# Mutating a helical minibinder against a ribonuclease P protein

The starting design was a 93-residue minibinder that presented three helices to the ribonuclease P protein component from the Bacteroidota/Chlorobiota group. All structures and outcomes here are computed predictions, and real binding may differ.

Target sequence: MRIPASPCSHTPSVSDHCARSDERRRTFPPSYRLKRRRLIRSLFDRGRDDVQTVAVGCVRVLCRVVEREALGQDVPLQVGFAPGSRAESGVERNRIRRLLREVYRVHQYTLVDLFVCRPDALIVMMLFRGAPEQAEDGIERDLPRAMGQVAARFEEGAT

Starting binder sequence: SRELQEFIDEVQSFVDAIEELEAQGAAGDEEYFALLIDGMFFAMDETIYVMEGLGADPAIVKEAMKYFAQGDAENFLKVAEKFDKAYRKAMGQ

Predicted complex (target, then binder):
């Protein structure tokens, strides 16, 4: 096994560059949106063995490591948001999608920081699987925890 | 646009997969069926988002939202494809 030495050159300074929770931009630019049909479908293909699933409460996360060239954008990660099949109206689905997106946006560096210095990228689908009335509290509680479990899977790659 | 056509094709791809699963008649595939439905609604929602970014008339967006809310993929695709063709024509393609 070959483990590359420190391929990402960054100079951490906690006071200067690590005010990340308070001062880093928490935008979700279009380049970070999961867009390509083959990539999206691959996350939903039960015939593949390289799709990982994490489930926490009312949230399920599907993810897969891909080559950066496959994204068509120079970004470490692309994310899609699926409001689930239990919503009965477009208003309800749009609300759930926005909740997923907003909570992800606040916590996005949990995943982005893992892949920014890697040669590959992560594609992710964030799915809400709960009852629509659970969405606000459930997504706020469960999505950050699911993201942490995904992150732990890739931090283990160093072990 | 290319991005719009990709999501239109994505909706169709999920519809085809759902129909194929139904044709198999396999009991016990309910979880996978629900996952494919989730994928379809994801693709429809993204299609609307792209249409709005391309400047789709509010009336067209409302029509697409109606079929999205109904889960009517056939009519949703007709609206989205009609807009895509009109958009391409306006762009000289």
């Amino acid at each position: 096994m070959r483990i590359p030495a420190s391929p990402c050159s960054h100079t951490p300074s906690v006071s200067d560059h690590c005010a990340r929770s308070d001062e880093r931009r928490r935008t979700f630019p279009p380049s970070y949106r999961l867009k390509r049909r083959r990539l999206i479908r691959s996350l939903f293909d039960r015939g593949r063995d390289d799709v990982q699933t994490v489930a926490v409460g009312c949230v399920r996360v599907l993810c897969r490591v891909v080559e950066r060239e496959a994204l068509g954008q120079d970004v470490p990660l692309q994310v899609g948001f699926a409001p689930g099949s239990r919503a009965e109206s477009g208003v309800e689905r749009n609300r759930i999608r926005r909740l997923l997106r907003e909570v992800y946006r606040v916590h996005q560096y949990t995943l982005v920081d893992l892949f920014v210095c890697r040669p590959d990228a992560l594609i992710v689908m964030m799915l809400f699987r709960g009852a629509p009335e659970q969405a606000e509290d459930g997504i706020e509680r469960d999505l950050p925890r699911a993201m942490g479990q995904v992150a732990a899977r890739f931090e283990e790659g160093a072990t | 646009s290319r991005e719009l056509q990709e999501f239109i094709d994505e909706v169709q791809s999920f519809v085809d997969a759902i129909e194929e699963l139904e044709a198999q008649g396999a009991a016990g595939d309910e979880e996978y069926f629900a996952l494919l439905i989730d994928g379809m609604f994801f693709a429809m929602d993204e299609t609307i988002y792209v249409m709005e970014g391309l400047g789709a008339d509010p009336a067209i967006v409302k029509e697409a939202m109606k079929y999205f809310a109904q889960g009517d993929a056939e009519n949703f695709l007709k609206v989205a494809e009609k807009f895509d063709k009109a958009y391409r024509k306006a762009m000289g393609q």

Binder helix 1 lay along target Lys35, Arg37, Ile40, Arg41 and Phe44. Helix 2 set Leu35 against target Phe44, Phe41 against target Arg93, and Phe42 against target Ile40, Gly80 and Met125. Binder Asp29, Glu31, Asp38 and Asp45 formed salt bridges with target Arg46, Arg60, Arg129 and Arg97, respectively. From helix 3, Phe68 reached target Gly90 and Arg93.

Each round mutated the incumbent, the best design so far, and was judged against it.

## Round 1: Ala34→Thr + Phe41→Asp

With Ala34→Thr + Phe41→Asp, the design was predicted to bind far worse. In helix 2, Ala34 had made no consistent contact, while Phe41 had rested on target Arg93. The variant could not be placed reliably. Losing an aromatic surface against the arginine may have mattered, but neither mutation was tested alone.

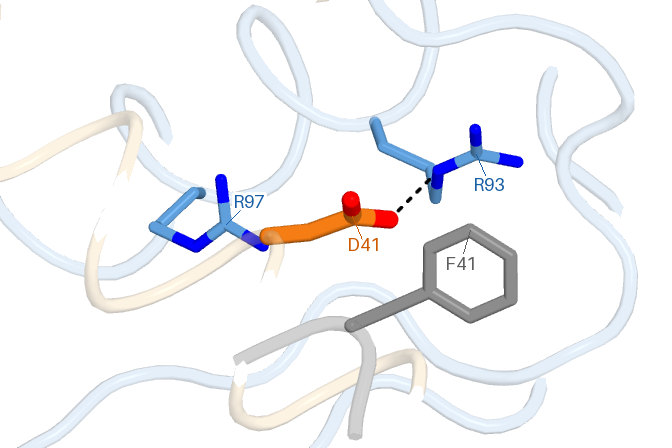
Phe41→Asp near target Arg93 and Arg97, with the old side chain gray, the new one orange and target residues blue. Only one of the repeated predictions is pictured each time, with dashes for its possible hydrogen bonds; the text goes by what most predictions agree on, which may be fewer bonds.

## Round 2: Glu6→Leu + Gly39→Asp

Glu6→Leu + Gly39→Asp made the modelled interface deteriorate sharply. Glu6 in helix 1 had grazed target Arg37, and Gly39 in helix 2 had grazed target Phe44. No dependable complex emerged. A carboxylate forced against an aromatic ring, where glycine had needed almost no room, was one possible cause.

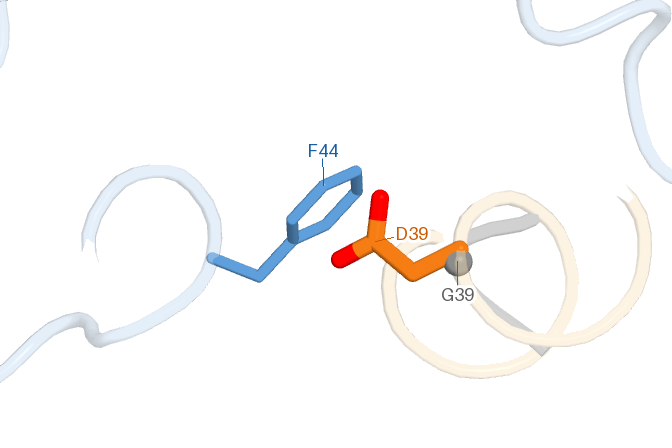
Gly39→Asp beside target Phe44, with the variant laid onto the earlier pose.

## Round 3: Asp45→Tyr

The Asp45→Tyr variant was predicted to bind much worse. Asp45 in helix 2 had lain against target Arg97 and formed a salt bridge with it. With tyrosine, the binder's placement became uncertain, suggesting that this site favored a compact acid over a bulky neutral ring.

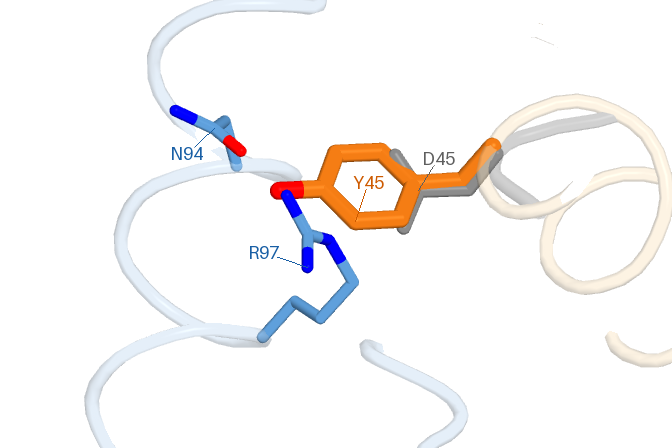
Asp45→Tyr near target Asn94 and Arg97, superimposed on the earlier pose.

## Round 4: Ala69→Phe

Ala69→Phe improved the modelled interface greatly, and the variant became the incumbent. Alanine in helix 3 had only just reached target Glu88 and Gly90, whereas phenylalanine spread across Glu88, Ser89, Gly90 and Arg93. The nonpolar ring probably filled space where the target's loop met a helix, with glycine allowing a close approach. Elsewhere, binder Glu3 gained a salt bridge to target Arg33.

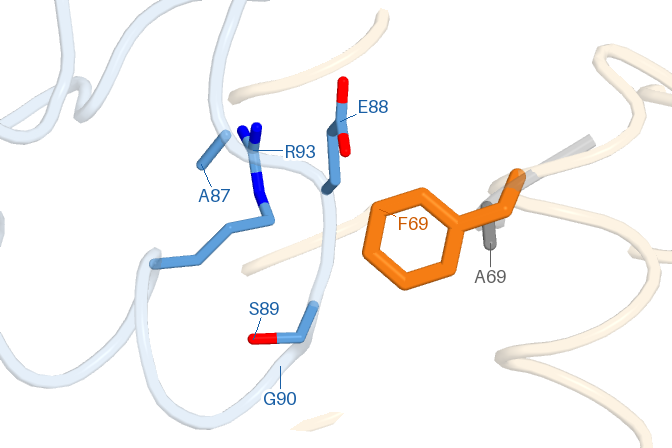
Ala69→Phe near target Glu88, Ser89, Gly90 and Arg93, with the old binder laid onto the new pose.

## Round 5: Leu21→Gln

Predicted binding was far worse after Leu21→Gln. Both side chains, in helix 1, made only glancing contact with target Arg46, so the contacts did not explain the result. Leucine may have supported the binder's own fold.

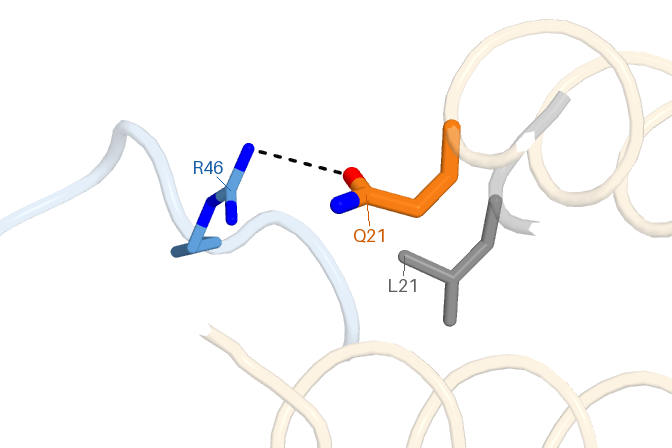
Leu21→Gln beside target Arg46.

## Round 6: Asp38→Leu

After Asp38→Leu, the modelled interface deteriorated severely. In the incumbent, this helix 2 aspartate had sat against target Leu127 and Arg129, pairing with the arginine's charge. The variant had no trustworthy orientation. Leucine might have suited target Leu127, but apparently could not make up for the lost salt bridge.

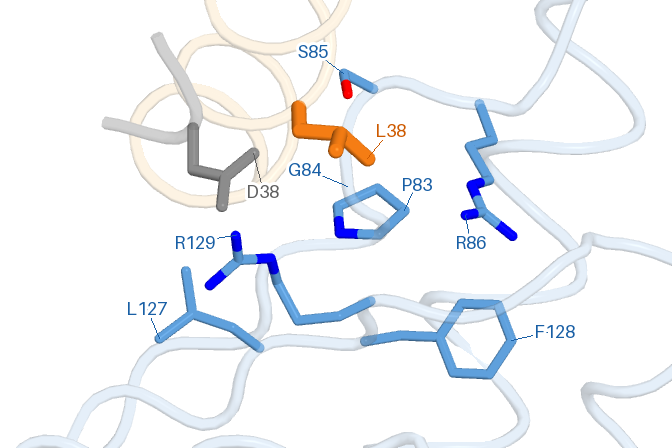
Asp38→Leu near target Ser85, Leu127 and Arg129, overlaid on the earlier pose.

## Round 7: Glu3→His + Leu35→Ile

The pair Glu3→His + Leu35→Ile gave a design predicted to bind far worse. Glu3 in helix 1 had formed a salt bridge with target Arg33, and Leu35 in helix 2 had leaned on target Phe44. The new complex was too uncertain to read. Either the lost charge or the altered branching could have contributed, and this round could not separate them.

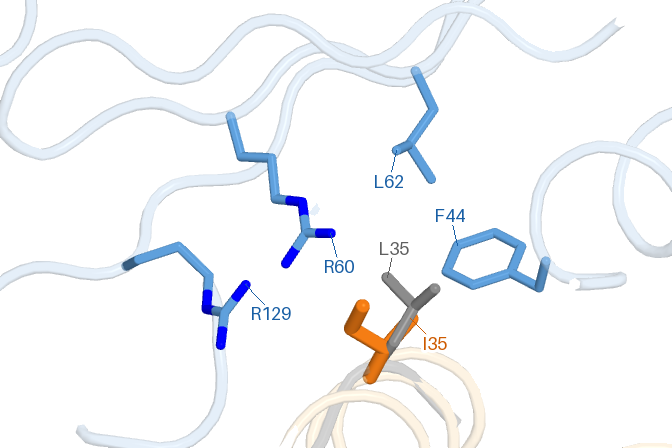
Leu35→Ile among target Phe44, Arg60, Leu62 and Arg129, laid onto the earlier pose.

## Round 8: Tyr49→Glu

Tyr49→Glu improved the modelled interface and joined Phe69 in the incumbent. The helix 2 tyrosine had rested against target Arg33, and glutamate turned that contact into a salt bridge, plausibly a better match for this basic loop residue.

Binder Glu3 switched its salt bridge from target Arg33 to Lys35. Binder Phe41 gained contact with target Arg93, while binder Asp45 lost contact with target Pro83. The benefit may therefore have included adjustments beyond the new charge pair.

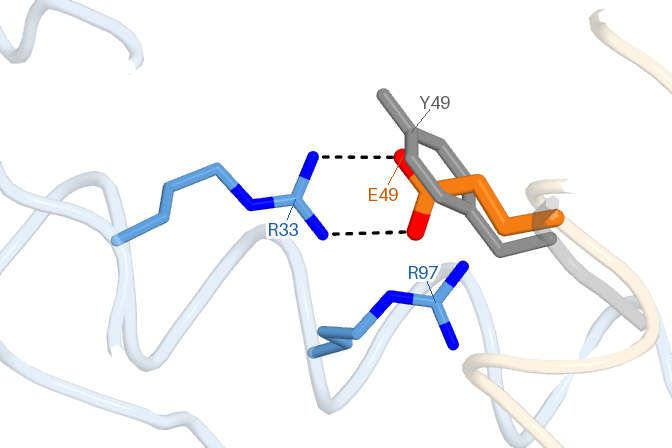
Tyr49→Glu with target Arg33 and Arg97.

## Round 9: Leu36→Trp + Phe69→His

With Leu36→Trp + Phe69→His, the modelled interface deteriorated greatly. Leu36 in helix 2 had skimmed target Phe44, while binder Phe69 had covered the patch around target Gly90. The variant's position was unresolved. Tryptophan may have crowded its surroundings, or the smaller, more polar histidine may have replaced phenylalanine poorly.

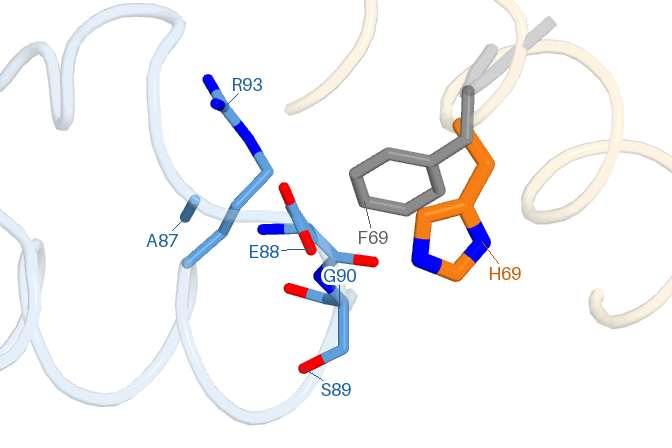
Phe69→His near target Glu88, Ser89, Gly90 and Arg93, superimposed on the earlier pose.

## Round 10: Phe69→Lys

The Phe69→Lys variant was predicted to bind much worse. Lysine still met target Glu88 but gave up Ser89, Gly90 and Arg93. No salt bridge appeared despite the neighboring acid. As with the original alanine, the likely shortcoming was the absence of a broad nonpolar face.

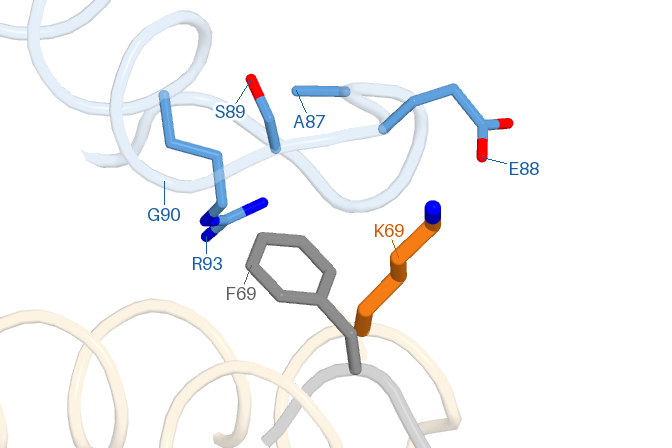
Phe69→Lys beside target Ala87, Glu88, Ser89, Gly90 and Arg93.

## Round 11: Asp38→Trp + Glu46→Asp

Asp38→Trp + Glu46→Asp, both in helix 2, left predicted binding far worse. Binder Asp38 had hydrogen-bonded to target Ser85, touched Leu127 and formed a salt bridge with Arg129. Binder Glu46 had paired with target Arg33. The variant yielded no reliable arrangement. Removing the acid at position 38 echoed round 6, although the shorter reach at position 46 could also have hurt.

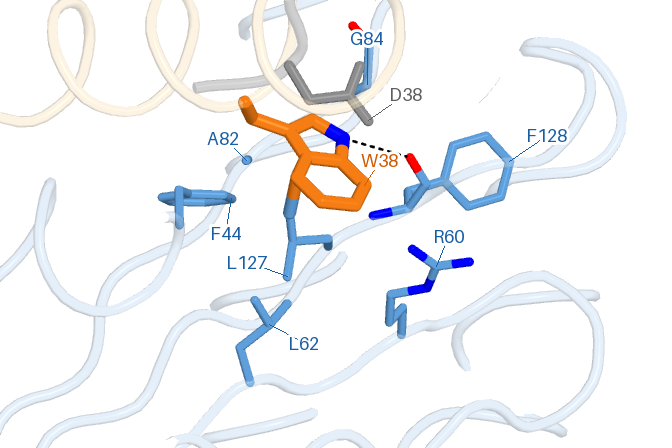
Asp38→Trp among target Phe44, Arg60, Leu62, Ala82 and Leu127.

## Round 12: Tyr32→Arg + Leu36→Gly

Following Tyr32→Arg + Leu36→Gly, the modelled interface deteriorated steeply. Binder Tyr32 had hydrogen-bonded to the backbone of target Phe44 and lain against Arg46, while binder Leu36 had brushed target Phe44. New contacts could not be assigned with confidence. Arginine may have repelled target Arg46, and glycine may have destabilized helix 2.

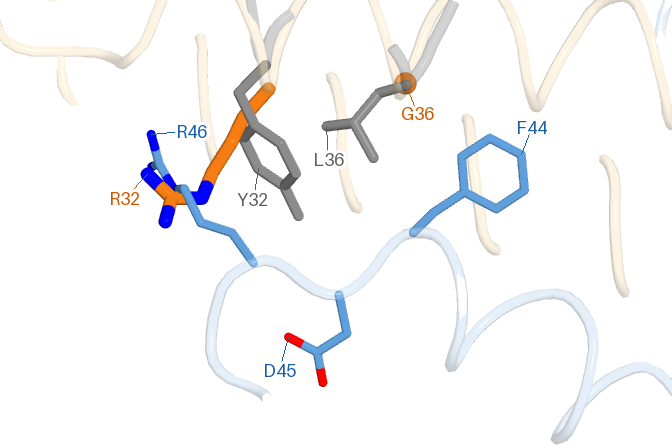
Tyr32→Arg + Leu36→Gly near target Phe44, Asp45 and Arg46, overlaid on the earlier pose.

## Round 13: Glu6→Asp + Glu10→Leu

The Glu6→Asp + Glu10→Leu variant was predicted to bind far better, and both helix 1 mutations entered the incumbent. At position 6, the shorter acid drew back to marginal contact with target Arg37. At position 10, leucine kept glutamate's contacts with target Arg37 and Ile40 and added Arg41.

Leucine plausibly suited a surface made of isoleucine and the aliphatic stems of arginines. Because the mutations came together, neither could be given the credit alone.

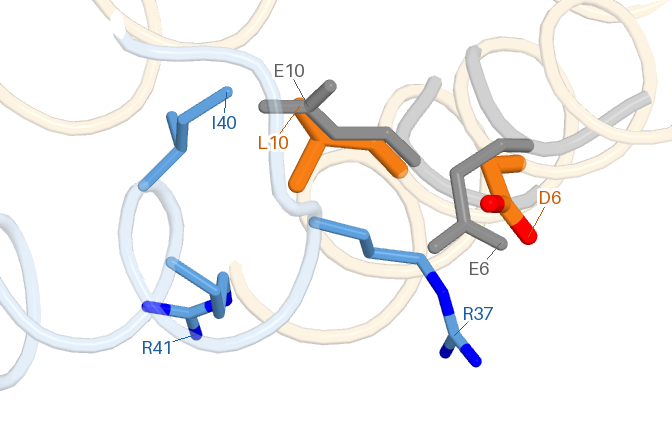
Glu6→Asp + Glu10→Leu with target Arg37, Ile40 and Arg41.

## Round 14: Leu35→Ile

On its own, Leu35→Ile left the modelled interface about as good as before, and the incumbent kept leucine. Isoleucine retained target Phe44 and exchanged Leu62 for Arg60 and Arg129. Binder Asp38 gained contact with target Gly84 and a hydrogen bond to the backbone of target Ser85. This tolerance pointed toward Glu3→His as the liability in round 7, though the incumbent had changed since then.

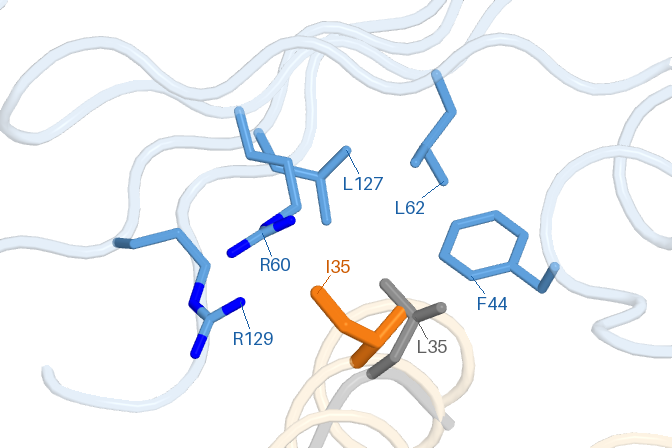
Leu35→Ile among target Phe44, Arg60, Leu62, Leu127 and Arg129.

## Round 15: Leu10→Ile + Glu31→Arg

Leu10→Ile + Glu31→Arg produced a design predicted to bind much worse. Binder Leu10 had nestled among target Arg37, Ile40 and Arg41, and Glu31 in helix 2 had formed salt bridges with target Arg60 and Arg129. The variant found no convincing placement. Reversing the charge beside those arginines was a likely cause, but an effect of isoleucine's branching could not be excluded.

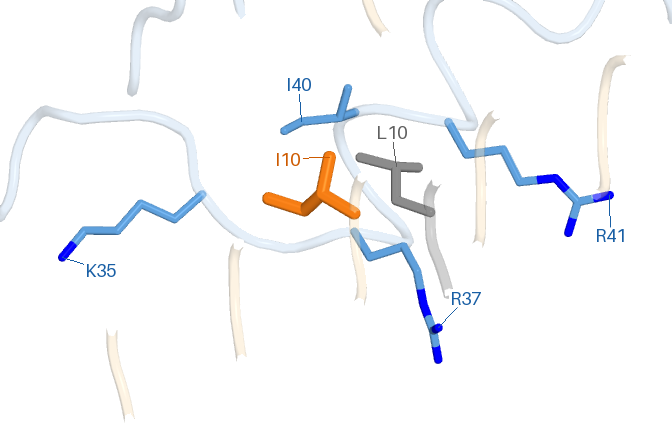
Leu10→Ile near target Lys35, Arg37, Ile40 and Arg41.

## Round 16: Leu10→Tyr

Leu10→Tyr caused a large deterioration of the modelled interface. Tyrosine kept target Arg37 and Ile40 but lost Arg41. Binder Glu3 and Phe7 also parted from target Lys35, and binder Phe41 from target Arg93. The ring may have been too large for the site, shifting the binder enough to disturb distant contacts.

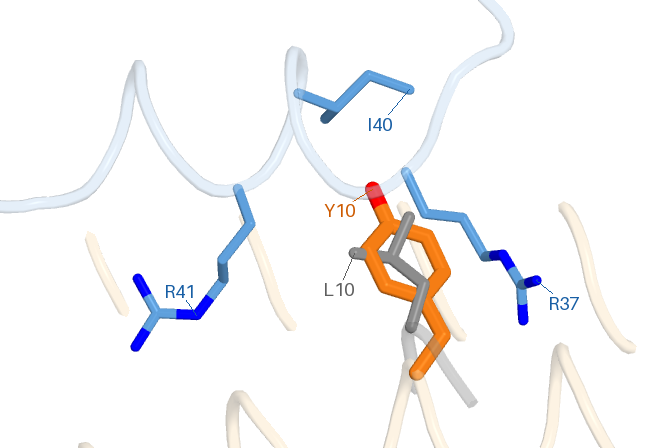
Leu10→Tyr beside target Arg37, Ile40 and Arg41.

## Final design: Glu6→Asp + Glu10→Leu + Tyr49→Glu + Ala69→Phe

The best design overall was the incumbent from round 13. It had a confidently modelled interface and was predicted to bind far better than the start.

Final binder sequence: SRELQDFIDLVQSFVDAIEELEAQGAAGDEEYFALLIDGMFFAMDETIEVMEGLGADPAIVKEAMKYFFQGDAENFLKVAEKFDKAYRKAMGQ

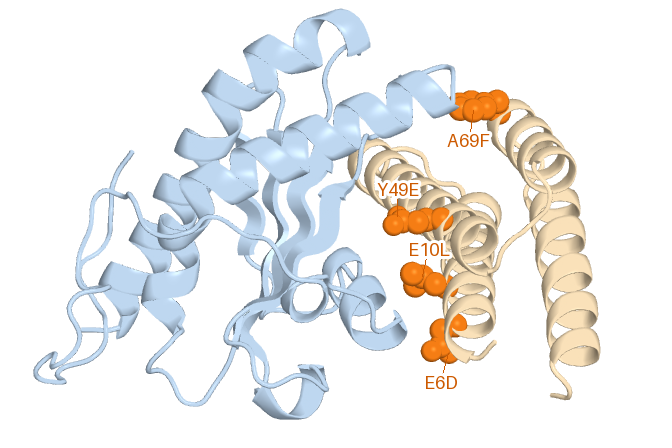
The whole final complex, with the target pale blue, the binder pale orange and side chains that differ from the start as orange spheres.

## What the predictions favored

The predictions favored well-fitted nonpolar side chains, even on this highly basic target. Binder position 69 did best with phenylalanine over target Gly90 and its neighbors. Position 10 did best with leucine, introduced alongside Asp6, against target Arg37, Ile40 and Arg41. Position 35 accepted leucine or isoleucine against target Phe44. Binder Phe7, Phe14, Tyr32, Phe41, Phe42 and Phe68 supplied further packing, though none was tested individually.

They also favored acids facing the target's basic residues. The evidence was clearest for binder Asp38 with target Arg129, Asp45 with Arg97, and Glu49 with Arg33, each probed by a single mutation. Binder Glu3, Asp29, Glu31 and Glu46 extended that pattern.

The predictions argued against replacing the acids at binder positions 38 and 45 with larger neutral residues, and against tyrosine at 10, glutamine at 21, and alanine or lysine at 69. Less certainly, since the evidence came from paired mutations, they disfavored arginine at 31 or 32, aspartate at 39 or 41, and drastic size changes at 36.